Q: A tryptophan sits in a loop of this target, a Pezizomycotina acireductone dioxygenase. How does a 78-residue minibinder meet it?

Target: MKAYFYDDLPGDQREPHDSGKAVDTDGLASIGVLYFHLPDVSSVDSLAASRGYRNRDEITVSPEKMGDAYEDKVKSFFSEHLHEDEEIRYIRDGHGYFDVRDRADRWVRIHLDKGDLIILPAGIYHRFTTDDSNYIQAMRLFKDEPKWTPLNRVPELEDNEHRKKYVDEFLEGCSRS

Starting binder: NEEERRFRREFRRLSIEELKQALFAAMDTDESAAFNAAFLLYERKVRASGDKHALKVLRAFRKFYRQSRRGELPYMHI

A: The binder's F24, A60, F61, F64 and M76 gather around that residue, the target's W148. Helices 2 and 4 and the C-terminal loop form the interface. All structures and effects here come from computation, and real binding may differ. Each step is compared with the template, the best design so far.

Q: What does K56→R do in binder helix 4?

A: It is predicted to bind worse. Arginine adds a salt bridge to the target's D144, but the binder's H53 stops nestling against D144 and V57 loses touch with it, backbone hydrogen bond included. Those losses may outweigh the gain.

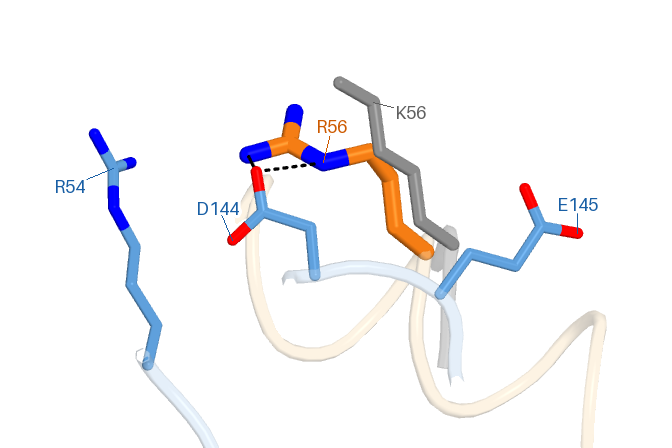
K56→R near target R54, D144 and E145, with the old side chain gray, the new one orange and target residues blue. In every panel, a dashed line is a polar contact in that particular model; the text counts only contacts that most of the models share.

Q: And Y75→K, in the C-terminal loop?

A: This mutation is expected to enhance affinity and enters the template. Tyrosine rests against the target's S76, whereas lysine only grazes the target's P150. The contacts don't explain the gain.

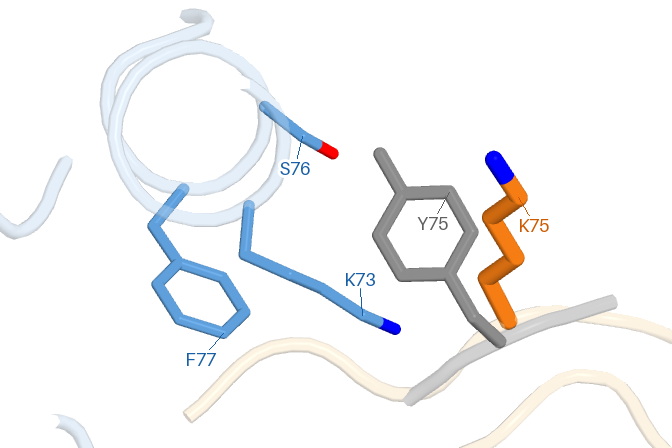
Y75→K beside target K73, S76 and F77.

Q: What about K20→N in helix 2?

A: It is predicted to be damaging. Asparagine keeps lysine's hydrogen bond to the target's N55 and adds one to the backbone of the target's R56. Hydrogen bonding alone evidently misses something, perhaps lysine's particular reach and shape.

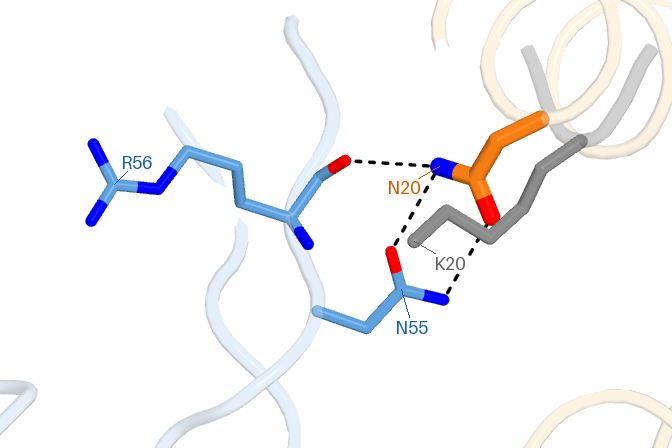
K20→N with target N55 and R56.

Q: How does V57→L fare in helix 4?

A: It is predicted to bind better and is carried forward. Valine lies against the target's D144; leucine keeps the backbone hydrogen bond there and reaches the target's N55, P146 and W148. The longer hydrophobic side chain probably fills this space better. Salt bridges also appear from binder D30 to target K73 and from binder K56 to D144.

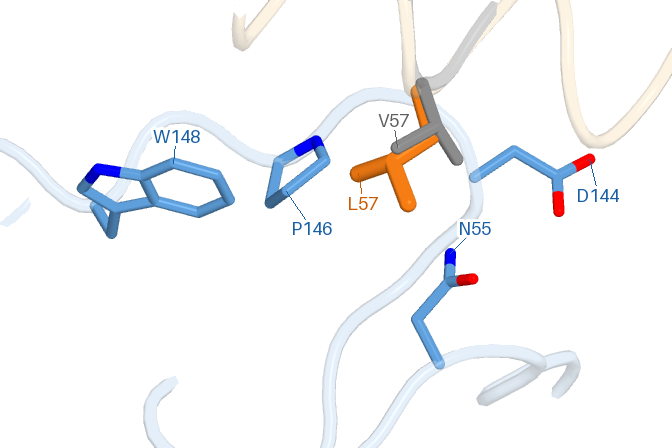
V57→L among target N55, D144, P146 and W148.

Q: What happens with R59→H + A60→M, in the same helix?

A: The pair is expected to reduce affinity sharply. Histidine loses arginine's salt bridge and only brushes the target's E145. Methionine touches the target's P146 and W148 as alanine does, but the binder's L57 and F61 come away from W148. Lost charge, crowding or both could be responsible.

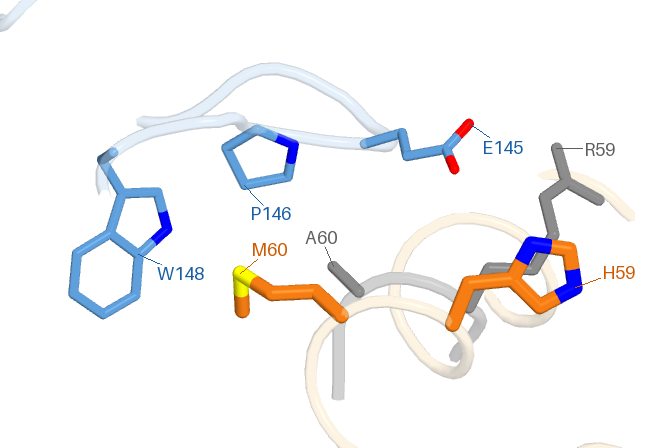
R59→H + A60→M by target E145, P146 and W148.

Q: And the charge reversal R44→E in helix 3?

A: It is predicted to be tolerated, with no real change, so the template stands. Neither side chain makes lasting contact with the target.

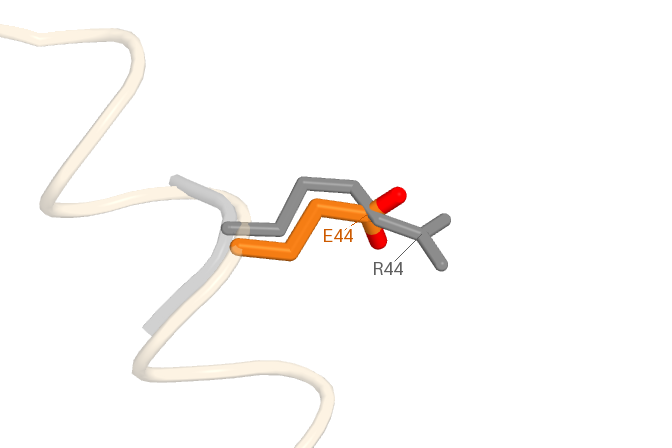
R44→E, with no target residue near enough to show.

Q: What about K20→I + M76→E, in helix 2 and the C-terminal loop?

A: Together they are predicted to be severely damaging, and the binder can no longer be placed reliably. Isoleucine cannot make lysine's hydrogen bond to the target's N55, while glutamate puts a charge where methionine lies against the target's R140, F142 and W148. Either could be the cause.

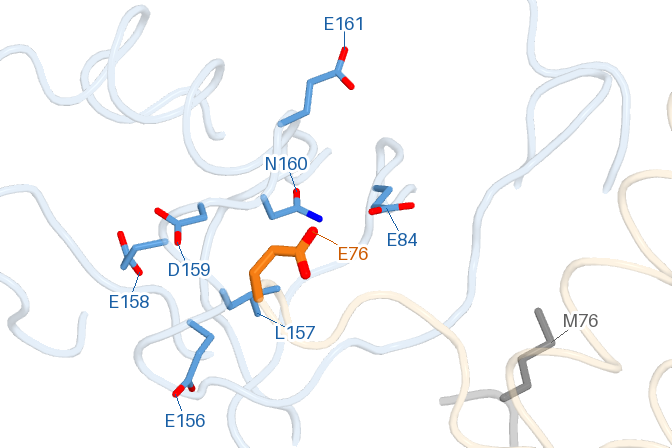
M76→E overlaid on the template's pose, with target residues including E84, E156 and E158.

Q: How about K20→R + D30→S, the latter in the loop after helix 2?

A: This variant is predicted to bind worse. Arginine trades the target's N55 for the backbone of the target's R56, and the binder's Q21 loses its own bond to that backbone. Serine gives up the salt bridge to target K73. Binder H53 also loses its hydrogen bond to target D144, though binder A60 gains contact with target E145.

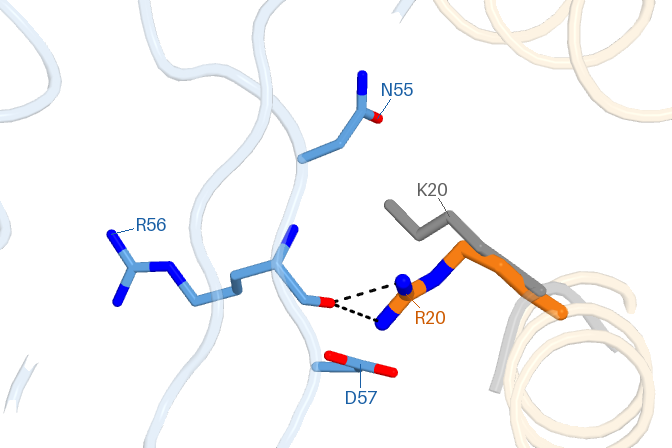
K20→R near target N55, R56 and D57.

Q: And K20→R + H77→K, which also alters the C-terminal loop?

A: A large drop in affinity is expected, with no trustworthy pose. In the template, K20 bonds to the target's N55, while H77 sits against the target's F77, H81 and P150 and hydrogen-bonds to H81. Lysine may be a poor substitute for that ring, but this step cannot separate the mutations.

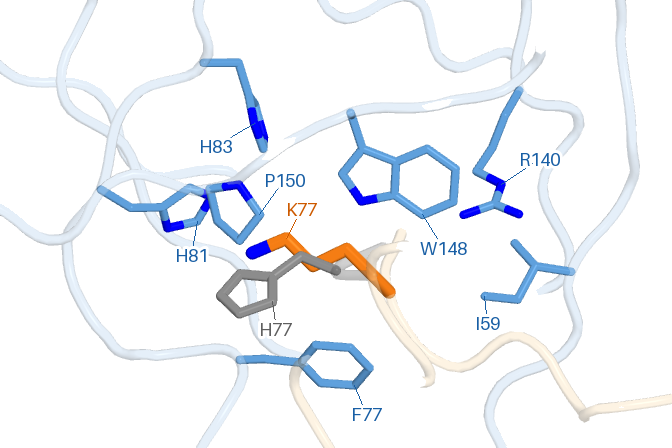
H77→K with target F77, H81, R140 and P150.

Q: What does K63→R do in helix 4?

A: It is predicted to leave binding about the same and is not kept. Lysine has no stable partner, whereas arginine forms a salt bridge with the target's E145. Binder Q21 meanwhile slips off target D57. The bridge may add little because binder R59 already pairs with E145.

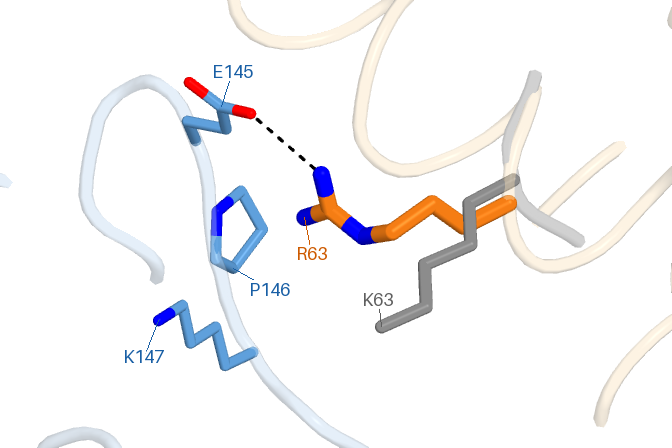
K63→R beside target E145, P146 and K147.

Q: What about K20→R alone?

A: It is predicted to bind far worse. Again arginine leaves the target's N55 for the R56 backbone, apparently displacing binder Q21 from target R56 and D57. This mutation could therefore account for the loss seen alongside H77→K. The milder loss alongside D30→S suggests that serine there helps somewhat.

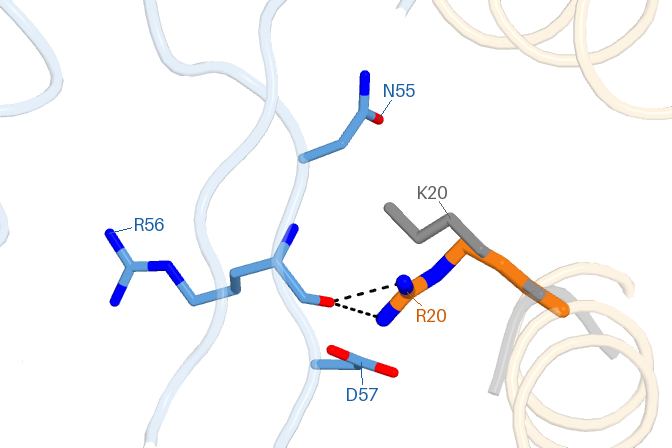
K20→R with target N55, R56 and D57.

Q: And K56→R + H77→K?

A: The combination is expected to reduce affinity greatly, and the binder adopts a different pose. Arginine leaves the target's D144 for its D68. Lysine keeps the hydrogen bonds to target H81 and R140 but exchanges histidine's snug fit against F77, H81 and P150 for contact with W148. Since K56→R is already unfavorable in an earlier template, lysine's share is uncertain.

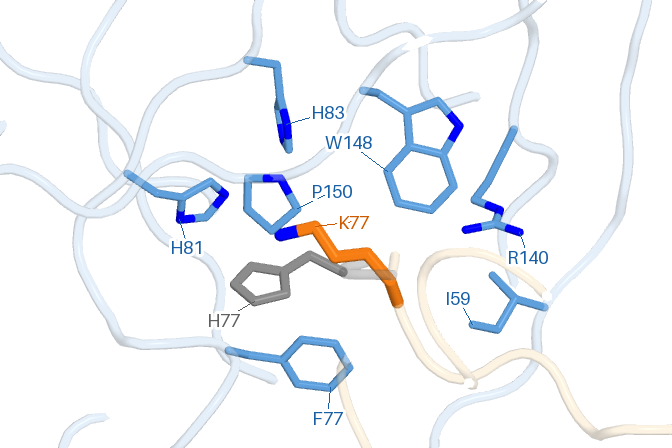
H77→K among target F77, H81, R140 and W148.

Q: How does L55→Q fare in helix 4?

A: It is predicted to be tolerated, without improving on the template. Neither residue engages the target. The salt bridge from binder D30 to target K73 disappears, hinting that it matters little.

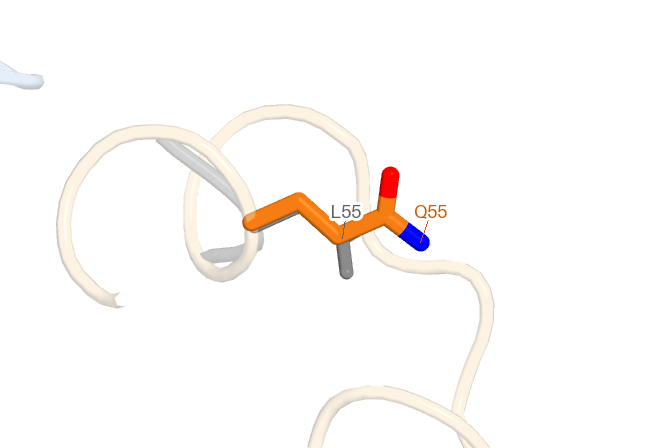
L55→Q, with no target residue within drawing range.

Q: What about F61→W in that helix?

A: It is predicted to be highly damaging, leaving no dependable pose. Phenylalanine lies against the target's W148, and the larger indole ring probably does not fit the same space.

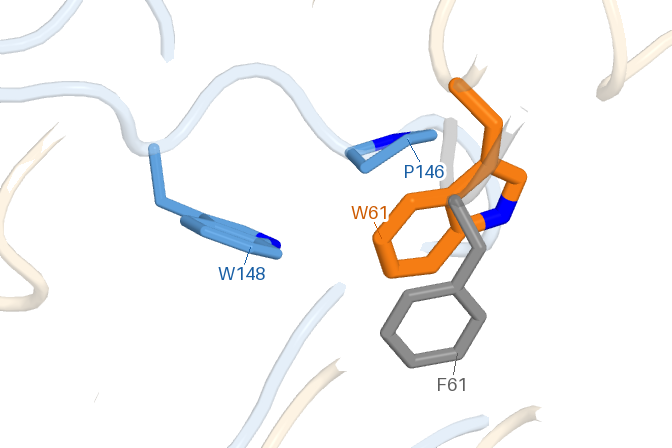
F61→W next to target P146 and W148.

Q: And F11→Y + D30→R, in helix 1 and the loop after helix 2?

A: The pair is predicted to be advantageous, and both join the template. Position 11 stays clear of the target, and arginine drops aspartate's bridge to target K73 without finding another partner. Elsewhere, binder M76, H77 and I78 gain contact with target P150, S79 and F98 respectively, while M76 leaves R140 and F142 and binder L57 leaves W148. The benefit may be indirect, and neither mutation can be credited alone.

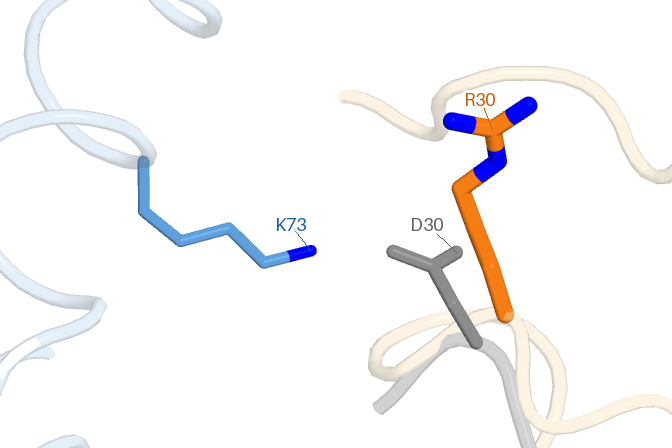
D30→R near target K73.

Q: What follows from F64→M + K75→G, in helix 4 and the C-terminal loop?

A: The variant is predicted to bind much worse, and its pose shifts. Methionine loses phenylalanine's contact with the target's W148, and glycine loses lysine's light touch on target S76 and P150. Binder M76 also leaves W148 and P150, and binder K56 loses its bridge to target D144. The missing ring, a floppier loop or both may be to blame.

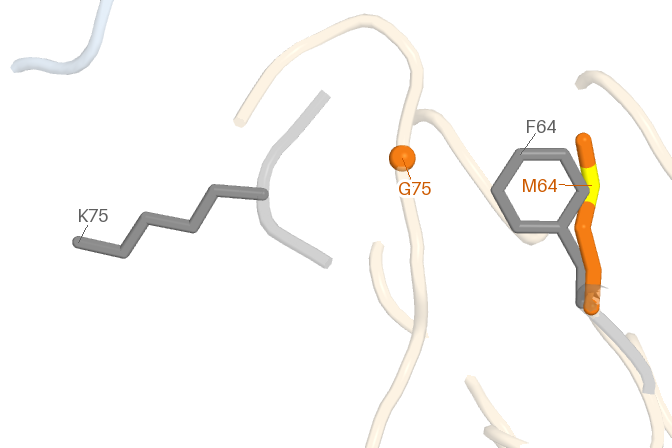
F64→M + K75→G, with the old binder overlaid on the new pose and no target residue near enough to show.

Q: And I78→D, at the binder's C-terminus?

A: It is expected to reduce affinity drastically, and the binder's placement becomes uncertain. Isoleucine tucks against the target's F77, F98 and F128, with a backbone hydrogen bond to its R89. Burying a carboxylate among those aromatic rings is probably costly.

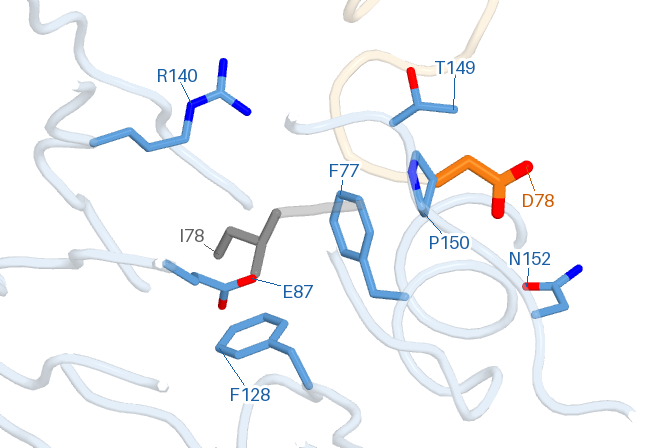
I78→D overlaid on the template's pose, with target F77, E87, F128 and R140.

Q: Which design comes out best?

A: The one carrying F11→Y + D30→R + V57→L + Y75→K. It is predicted to bind far better than the starting binder, with a confidently modelled interface.

Final binder: NEEERRFRREYRRLSIEELKQALFAAMDTRESAAFNAAFLLYERKVRASGDKHALKLLRAFRKFYRQSRRGELPKMHI

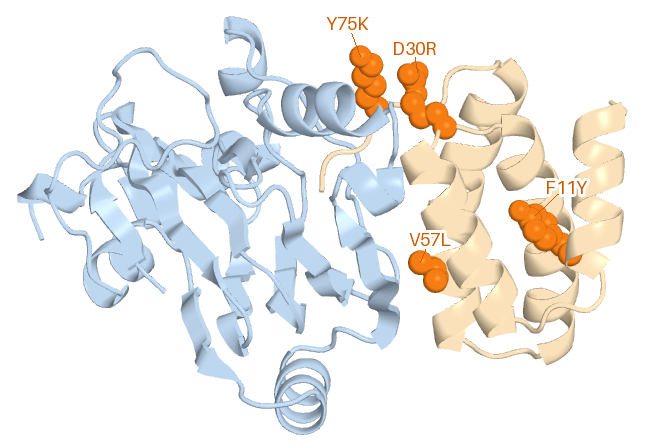
The final complex, with the target pale blue, the binder pale orange and side chains that differ from the start as orange spheres.

Q: What does this target want from a binder?

A: The predictions favor a close hydrophobic fit around the target's W148, supplied by binder F24, M27, A60, F61, F64 and M76, with leucine at 57 against the neighboring P146. They also favor a nonpolar residue at binder position 78 for the target's phenylalanine cluster, and lysine over tyrosine at 75.

Among polar contacts, they favor binder K20 at target N55, leaving room for Q21, and binder K56 at target D144. Binder R59 at target E145 and binder H77 at target H81 look worth keeping, though, like A60, F64 and M76, they change only in paired mutations. Binder positions 44, 55 and 63 accept the substitutions tried.

The predictions argue against tryptophan at binder position 61, aspartate at 78, arginine at 56, and arginine or asparagine at 20. An added salt bridge or hydrogen bond is not enough by itself to improve predicted binding.